User: The target is a DUF2188 domain-containing protein from Bradyrhizobium.

Target sequence: MTNASDAPPPGWLFKVENHEGDPFARYIAARIADVDEATEAVREVVEEKIVTPDRNLNKVEVEGMQPGEVRPYNV

Starting antibody Fv, heavy (HC) and light (LC) chains each numbered sequentially: VH: EVQLLQSGAELVRPGALVKLSCKASGFDTKKYYVHWVKQRPEQGLEWFGWISFRFGSTIYDPKFQGKASITADTSSNTAYLQLSSLTSEDTAVYYCAGSKIDDDVLDYWGQGTSVTVSS VL: DVLMTQTPLSLPVSLGDQASISCRSSQSLVHKHTPNQLEWYLQKPGQSPKLLIYKASIRKSGVPDRFSGSGSGTDFTLKISRVEAEDLGVYYCFQNFYAPYTFGGGTKLEIK

In silico complex, binder last:
């Protein structure tokens, strides 16, 4: 394995739904590399919503976020 | 009950600095942004920034960078707006408004703070 | 910045009239990861703005059903099927997708 190619992604994108199949689902970005930690960070702020990992976020996409931050994802 | 209570009216001179407050109560501030909105006399609404209570991160309208400084104190559940180098163009009512992190809807509005800059 | 253009600037009506307010954005507000991020607010004289419609078409709880929002992408409309005195004031559209977030210039609904 290679160290550079195995580095964890710096962030994750989450789909947040009020109910399964919500047509008004929102997306939230987390600058947290571990998906389980990122999921819990998102759940902590959205409470009682369905939080599903969507994809990882690269360095450019999380630029401007504080480490550990979650925020709305626009584009 | 959710409430945003803003500080009282300010009458100030050109070139001065003013710091306005917006105290939140009745909700969990770690889940909210506070937005600031300017309304000049008999004119429309102009959004110019927000702050995350939880993370302290901010976004500004570039036109307000250098004019406005937005901060928050989570221990007192209070957001602050500092306006510097005041001119007559800064005479306005300044509103704070709250949104949840996951929907950005301005559900809760303060009563507004009137700032008058006069020579 | 996304420019939000409201028309008309002033809308004189008689009570009971239908009213229609247009809002156009300079960029599309529909993306695969976000719904239409377009809201309508009413500011009555001497009051703070109040949310009426969010995500272009969803009425906030407690808003009468005579208010309806429609549109997608760049063209949005707020309709009031029968204007009542409590509806008078200035209406603003607001986009909260592209920072800086921007309001439309406002539409004053007033009696003829």
């Amino acid at each position: 394995m290679t160290n550079a190619s195995d580095a964890p992604p710096p962030g994750w994108l989450f789909k947040v739904e009020n109910h399964e199949g919500d047509p008004f689902a929102r997306y939230i970005a987390a600058r947290i590399a571990d998906v389980d930690e990122a999921t819990e960070a998102v759940r902590e702020v959205v409470e009682e919503k369905i939080v599903t990992p969507d994809r990882n976020l690269n360095k450019v996409e999380v630029e401007g976020m504080q480490p550990g931050e979650v925020r709305p994802y626009n584009v | 009950e959710v409430q945003l209570l803003q500080s009282g009216a300010e009458l100030v001179r050109p070139g001065a600095l003013v710091k306005l407050s917006c105290k939140a109560s009745g909700f969990d501030t770690k889940k909210y942004y506070v937005h600031w909105v300017k309304q000049r006399p008999e004119q429309g609404l102009e959004w110019f920034g927000w702050i995350s209570f939880r993370f302290g991160s901010t976004i500004y309208d570039p036109k307000f960078q250098g004019k406005a400084s937005i901060t928050a104190d989570t221990s007192s559940n209070t957001a602050y707006l500092q306006l510097s180098s005041l001119t007559s163009e800064d005479t306005a009512v300044y509103y704070c408004a709250g949104s949840k992190i996951d929907d950005d809807v301005l559900d809760y509005w303060g009563q507004g703070t009137s700032v008058t800059v006069s020579s | 910045d996304v420019l939000m253009t409201q028309t008309p600037l002033s809308l004189p009506v008689s009570l009971g009239d239908q009213a229609s307010i247009s809002c156009r954005s300079s960029q599309s507000l529909v993306h695969k990861h976000t719904p239409n991020q377009l809201e309508w607010y009413l500011q009555k004289p001497g009051q703070s703005p109040k949310l009426l419609i969010y995500k272009a078409s969803i009425r906030k709880s407690g808003v009468p059903d005579r208010f309806s929002g429609s549109g997608s992408g760049t063209d949005f409309t707020l309709k009031i099927s029968r204007v009542e005195a409590e509806d008078l004031g200035v209406y603003y559209c607001f986009q909260n997708f592209y920072a800086p977030y921007t309001f439309g210039g406002g539409t004053k609904l007033e009696i003829k």

Advisor: Every structure and outcome here is a model's prediction, not an experimental result.

User: Is predicted binding preserved with LC Q37E?

Advisor: Yes, essentially preserved. In CDR-L1, Gln37 only grazes target Arg26, while glutamate forms a salt bridge with it. That brings no clear benefit, so the starting design remains the incumbent.

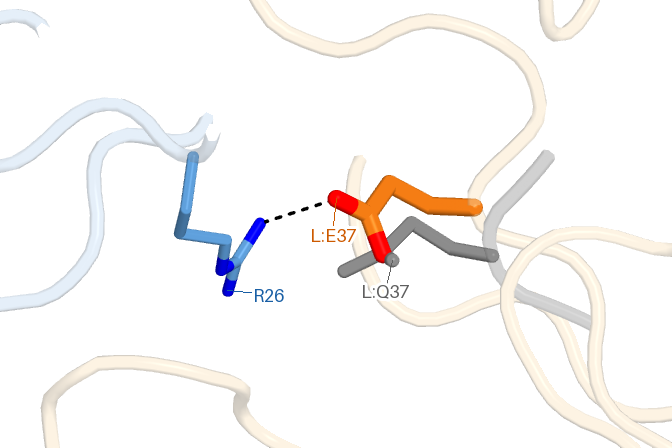
LC Q37E beside target Arg26, with the old side chain gray, the new one orange and the target blue. Each close-up shows one of several predicted models, with close polar atoms joined by dashes; the text counts only contacts that most of the models share.

User: Sort HC Y33P: stronger binder, weaker binder, or no change?

Advisor: A far weaker predicted binder. Tyr33 in CDR-H1 rests against target Pro72, but with proline the model cannot place the antibody reliably. Proline lacks a backbone NH and may distort the loop.

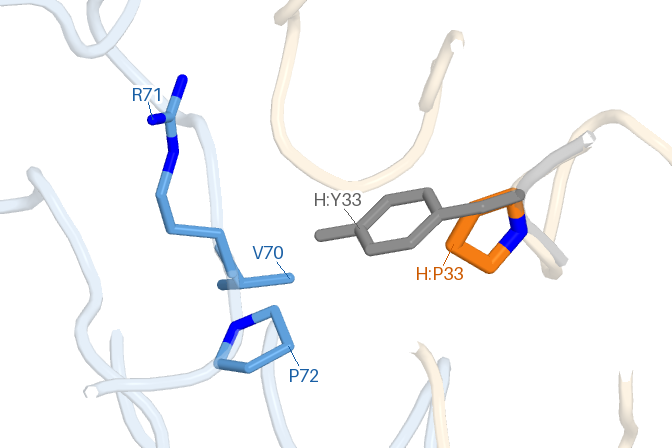
HC Y33P overlaid on the earlier pose, near target Val70, Arg71 and Pro72.

User: Say whether LC H33D raises predicted binding.

Advisor: It does, and becomes the incumbent. His33 in CDR-L1 lies against target Tyr27 and Tyr73; aspartate instead forms a salt bridge with target Lys15. Pairing that charge seems worth more than the ring contacts.

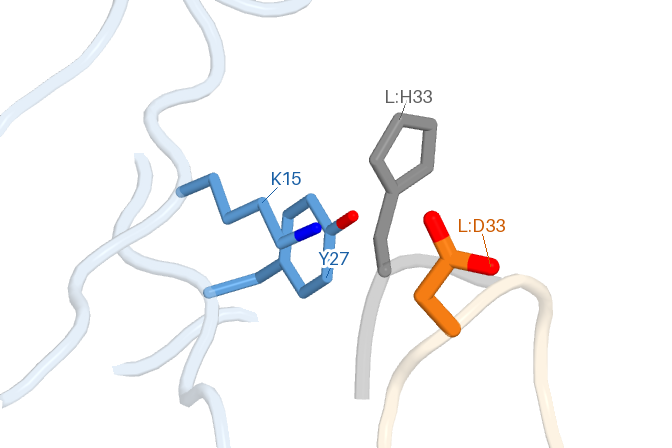
LC H33D near target Lys15 and Tyr27, with the old binder overlaid on the new pose.

User: Does HC S52T + LC F97M improve recognition of the target?

Advisor: No; predicted recognition is about the same, and neither replacement is kept. Either side chain at 52 in CDR-H2 just brushes target Glu69. In CDR-L3, methionine loses most of phenylalanine's hold on target Tyr73, Asn74 and Val75, perhaps offset by new CDR-L1 contacts.

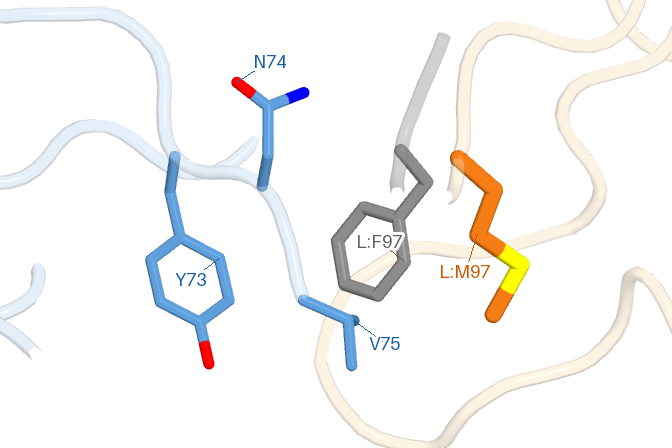
LC F97M beside target Tyr73, Asn74 and Val75.

User: Is binding preserved with HC W50F + LC Y98I?

Advisor: No, it's predicted to fall sharply. Trp50 in CDR-H2 covers target Arg71 and Pro72, which the smaller phenylalanine fails to hold. In CDR-L3, isolitary contact with target Val75 fades as Tyr98 becomes isoleucine. Either loss could be responsible.

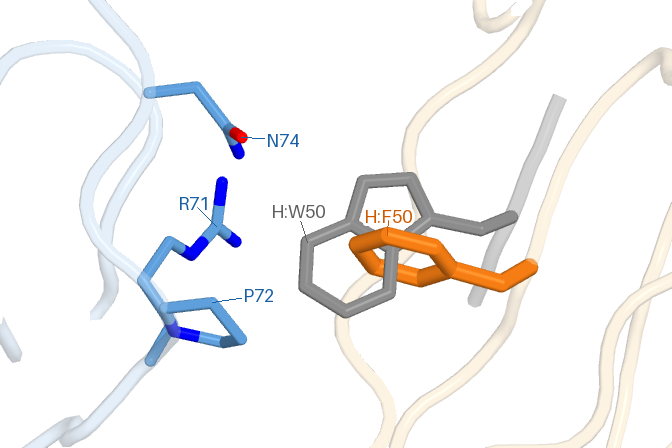
HC W50F near target Arg71, Pro72 and Asn74.

User: Which bin fits HC F55W + D102V with LC H31Y + I58L?

Advisor: Stronger binder, by prediction, and all four carry forward. Trp55 extends the CDR-H2 contact with target Gln66, Gly68 and Glu69 to Val70. Val102 in CDR-H3 trades a salt bridge to target Lys49 for packing, staying against Val46. Tyr31 in CDR-L1 adds target Leu13 and Tyr27 to Tyr73, while Leu58 in CDR-L2 stays on target Phe24. Broader packing may explain the gain, though no replacement is isolated.

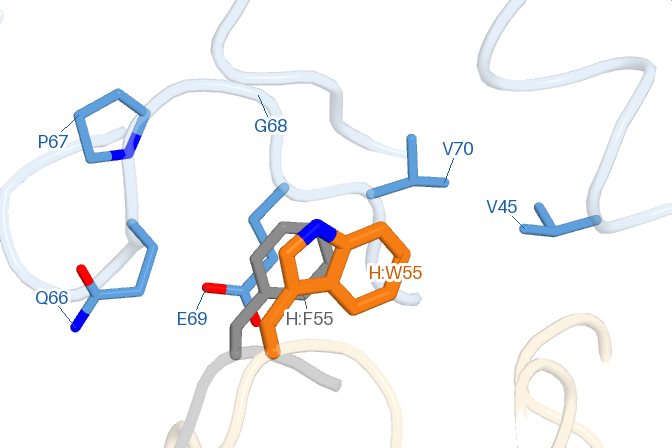
HC F55W with target Val45 and Gln66 through Val70.

User: Say whether HC W55L + I101L with LC T34W + Q37D raises binding.

Advisor: It doesn't; predicted binding drops steeply, with no dependable pose. In the incumbent, HC Trp55 covers the target's Gly68 region, HC Ile101 in CDR-H3 skims Pro72 and nearby residues, LC Thr34 meets Ala25 and Tyr27, and LC Gln37 hydrogen-bonds to Arg26. Tryptophan might crowd CDR-L1, but the cause is unresolved.

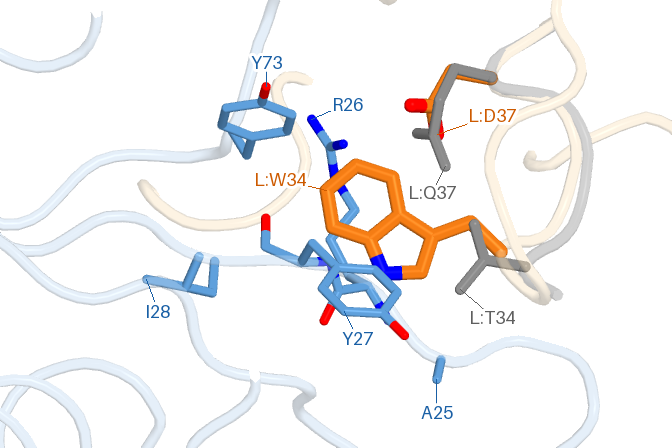
LC T34W + Q37D overlaid on the earlier pose, near target Ala25 through Ile28 and Tyr73.

User: Does LC F97L + Y98H improve recognition?

Advisor: Yes, predicted recognition improves, giving a new incumbent. In CDR-L3, Leu97 packs less widely than phenylalanine but keeps the backbone hydrogen bonds to target Asn74 and Val75. His98, like tyrosine, lies against target Val75. The gain may arise elsewhere, as HC Trp55 now hydrogen-bonds to the target's Gly68 backbone and HC Asp104 pairs with its Arg26.

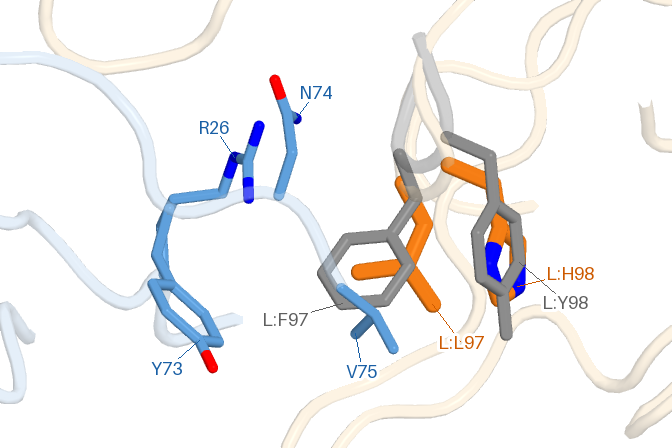
LC F97L + Y98H near target Arg26, Tyr73, Asn74 and Val75.

User: Is binding preserved with HC W55N + S57K + V102W and LC K55I?

Advisor: No, the prediction is weaker. In CDR-H2, Asn55 replaces broad ring packing with a hydrogen bond to target Gln66, and Lys57 swaps serine's bond to target Glu69 for one to the Gly64 backbone. HC Trp102 spreads onto target Phe24, Ile28 and Val45, and Ile55 in CDR-L2 adds target Pro23. Those added contacts don't rescue this candidate.

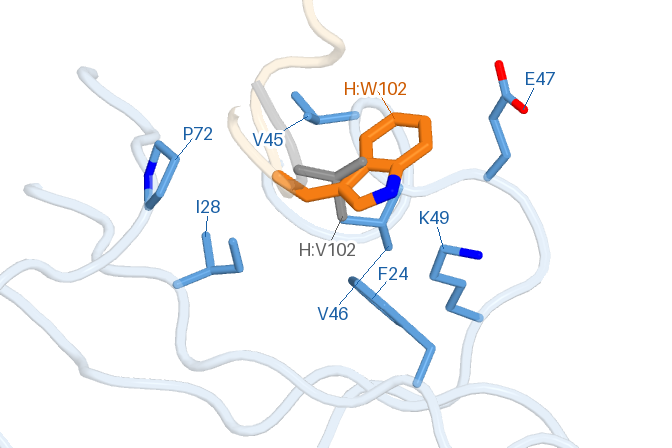
HC V102W among target Phe24, Ile28, Val45 through Glu47, Lys49 and Pro72.

User: Sort HC F53P + D104N with LC K32E + L58V.

Advisor: A weaker predicted binder. Asn104 in CDR-H3 loses the salt bridge to target Arg26. Glu32 in CDR-L1 loses lysine's bridge to target Asp54 and most contact with Tyr27. LC Val58 still meets target Phe24, and neither residue at 53 in CDR-H2 engages steadily. Lost charge pairs or proline's rigidity could contribute.

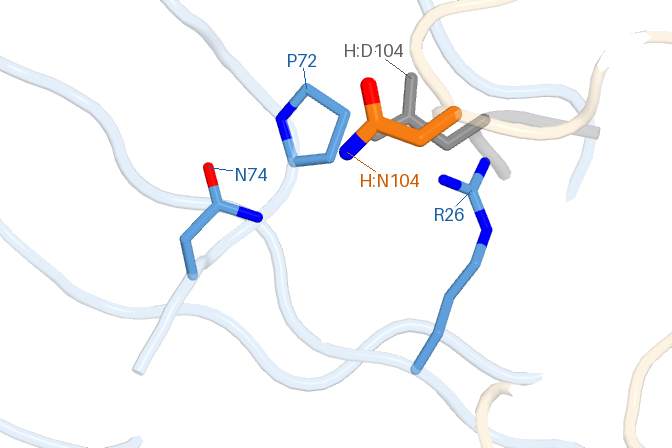
HC D104N near target Arg26, Pro72 and Asn74.

User: Say whether HC Y33L raises predicted binding.

Advisor: It does, and joins the incumbent. Leucine gives up tyrosine's contact with target Arg71 and hydrogen bond to the Val70 backbone, but stays on Pro72. HC Ile101 now packs against target Val70 and Arg71, so leucine may make room without proline's backbone constraint.

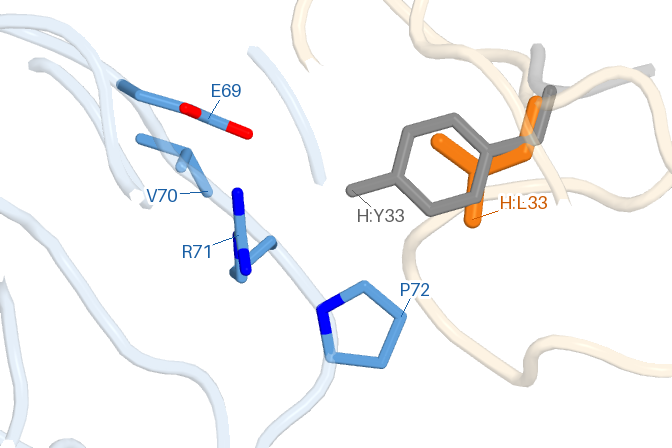
HC Y33L beside target Glu69 through Pro72.

User: Does LC A99L improve recognition?

Advisor: No; predicted recognition barely changes, so alanine stays. Both side chains touch target Asn74 from CDR-L3, and the extra bulk finds no new partner.

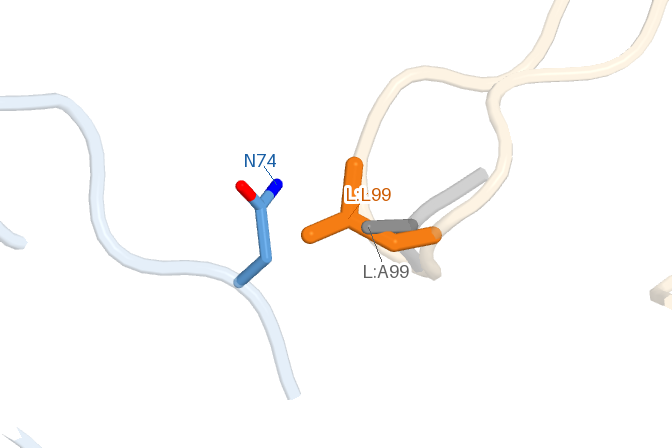
LC A99L beside target Asn74.

User: Is binding preserved with HC L33Y + W55F + V102D and LC L58N?

Advisor: No, predicted binding is reduced. The HC reversions restore Tyr33's contact with target Arg71 and Asp102's bridge to Lys49, but Phe55 loses Gln66 and the bond to Gly68. Polar LC Asn58 leaves target Phe24. HC Ile101 also loses target Val70 through Pro72, consistent with tyrosine crowding it, though other replacements may contribute.

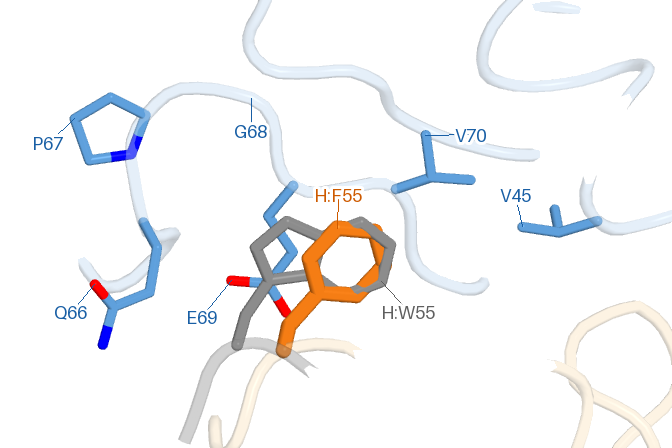
HC W55F with target Val45 and Gln66 through Val70.

User: Which bin fits HC S52W?

Advisor: Much weaker binder, by prediction. Serine hardly reaches target Glu69, whereas tryptophan presses on Val45, Glu69 and Val70. HC Trp55 and Ile101 both lose target Val70, and Ile101 also loses Val45, suggesting that the ring displaces better-fitting neighbors.

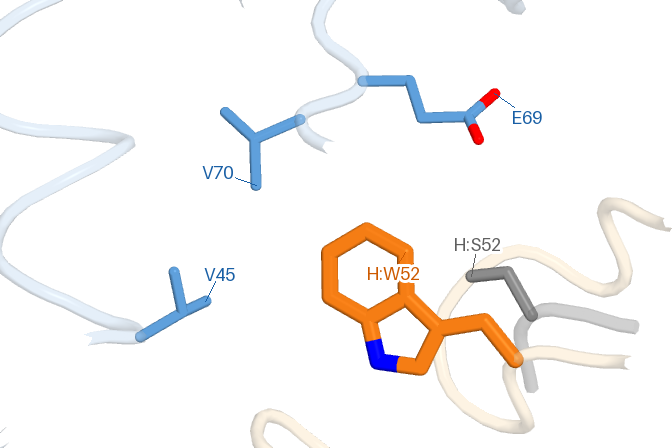
HC S52W against target Val45, Glu69 and Val70.

User: Say whether HC R54H + W55S + D104P with LC L58S raises binding.

Advisor: It doesn't; predicted binding is flat, and the incumbent stays. His54 in CDR-H2 exchanges a salt bridge to target Glu44 for contact with Val45. HC Ser55 gives up broad packing but hydrogen-bonds to target Glu69. HC Pro104 adds target Arg26 to Pro72, while LC Ser58 leaves Phe24. Gains may balance losses.

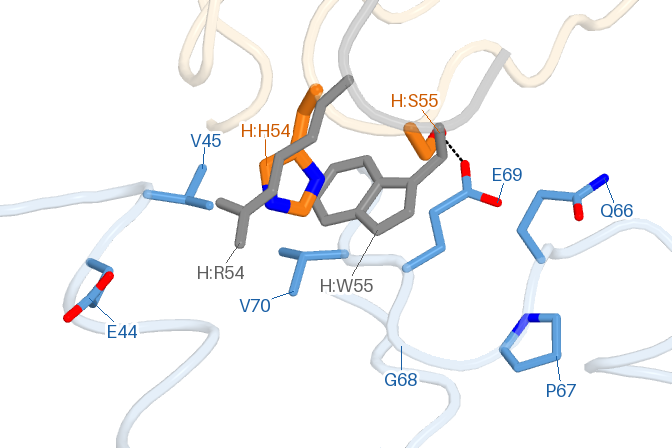
HC R54H + W55S near target Glu44, Val45 and Gln66 through Val70.

User: Does HC W55Y + D104N with LC L97H + A99L improve recognition?

Advisor: No; predicted recognition is essentially unaffected, so none is kept. HC Tyr55 covers less than tryptophan but hydrogen-bonds to the target's Val70 backbone. LC His97 keeps the backbone bond to target Val75 and loses that to Asn74. HC Asn104 and LC Leu99 still touch target Pro72 and Asn74, respectively.

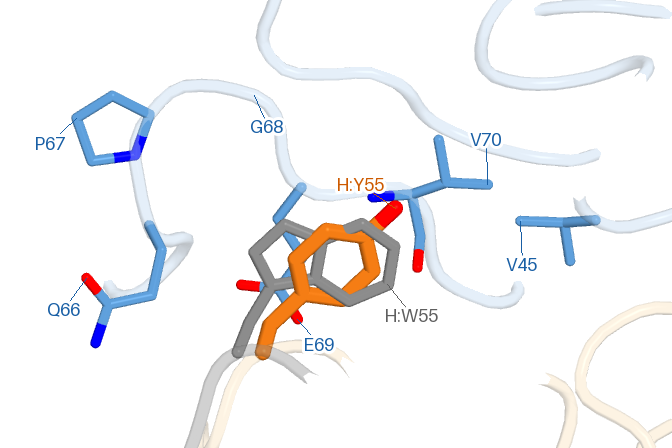
HC W55Y with target Val45 and Gln66 through Val70.

User: Is predicted binding preserved with HC D107A?

Advisor: Yes, essentially preserved, with no change of incumbent. Neither residue at this CDR-H3 position steadily contacts the target, which probably explains why the charge matters little.

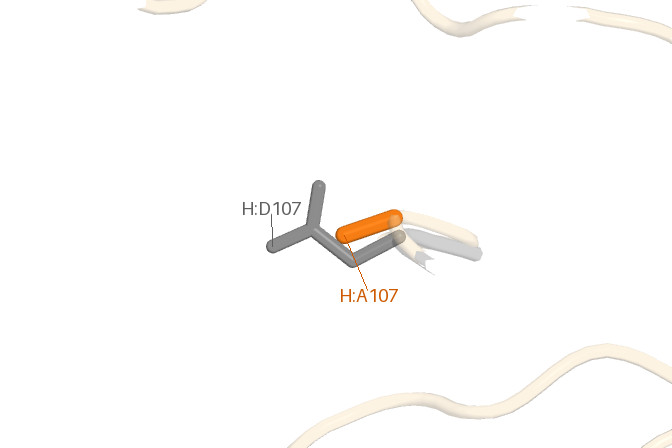
HC D107A, with no target residue close enough to draw.

User: Sort HC R54K.

Advisor: No real predicted change, so arginine stays. Lysine keeps the positive charge but loses the salt bridge to target Glu44, suggesting that this pair contributes little.

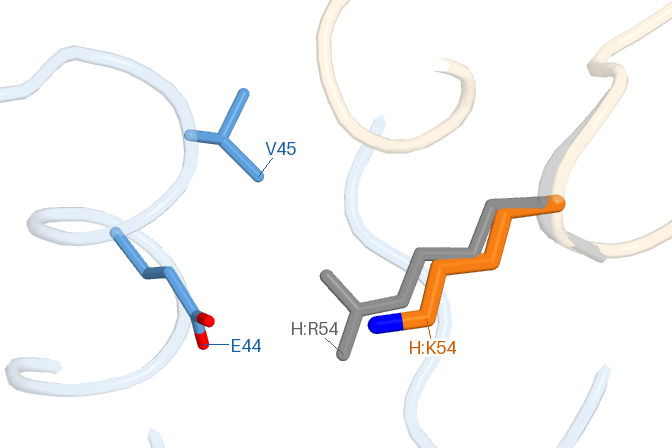
HC R54K near target Glu44 and Val45.

User: Which design is best overall?

Advisor: The incumbent, with HC Y33L + F55W + D102V and LC H31Y + H33D + I58L + F97L + Y98H. It has a confidently modelled interface and is predicted to bind far better than the start.

Final sequence: VH: EVQLLQSGAELVRPGALVKLSCKASGFDTKKYLVHWVKQRPEQGLEWFGWISFRWGSTIYDPKFQGKASITADTSSNTAYLQLSSLTSEDTAVYYCAGSKIVDDVLDYWGQGTSVTVSS VL: DVLMTQTPLSLPVSLGDQASISCRSSQSLVYKDTPNQLEWYLQKPGQSPKLLIYKASLRKSGVPDRFSGSGSGTDFTLKISRVEAEDLGVYYCFQNLHAPYTFGGGTKLEIK

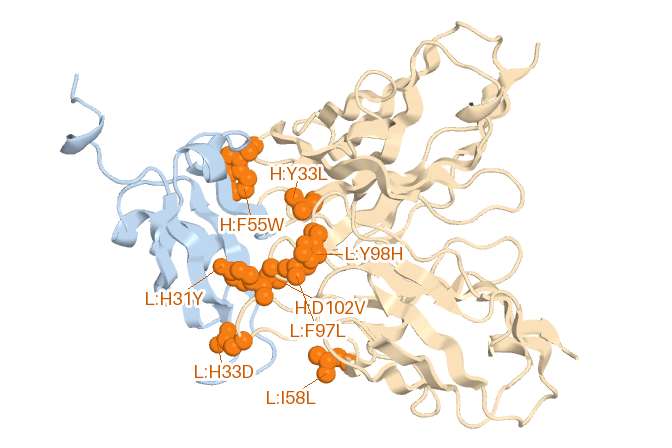
The final complex, target pale blue and binder pale orange, with side chains changed from the start as orange spheres.

User: What does this target want from a binder?

Advisor: The predictions favor snug nonpolar packing around target Val70 through Pro72, from HC Leu33, Trp50 and Ile101, with a small residue at HC 52. They also favor an acid at LC 33 facing target Lys15. Replacements at HC 33 and LC 33 give the only gains traceable to one position.

With less certainty, they favor aromatics at LC 31 against target Tyr27 and Tyr73 and at HC 55 along Gln66 through Val70, although a candidate with serine there holds level. Aliphatic HC Val102 and LC Leu58 suit target Val46 and Phe24, while LC Leu97 and His98 hold the target's C-terminus through backbone bonds and packing.

Avoid proline at HC 33 and tryptophan at HC 52, and be wary of shrinking HC Trp50 and LC 98 as in W50F + Y98I. Salt bridges are not automatically valuable: gaining one to target Arg26 or losing one to Glu44 leaves predicted binding about the same.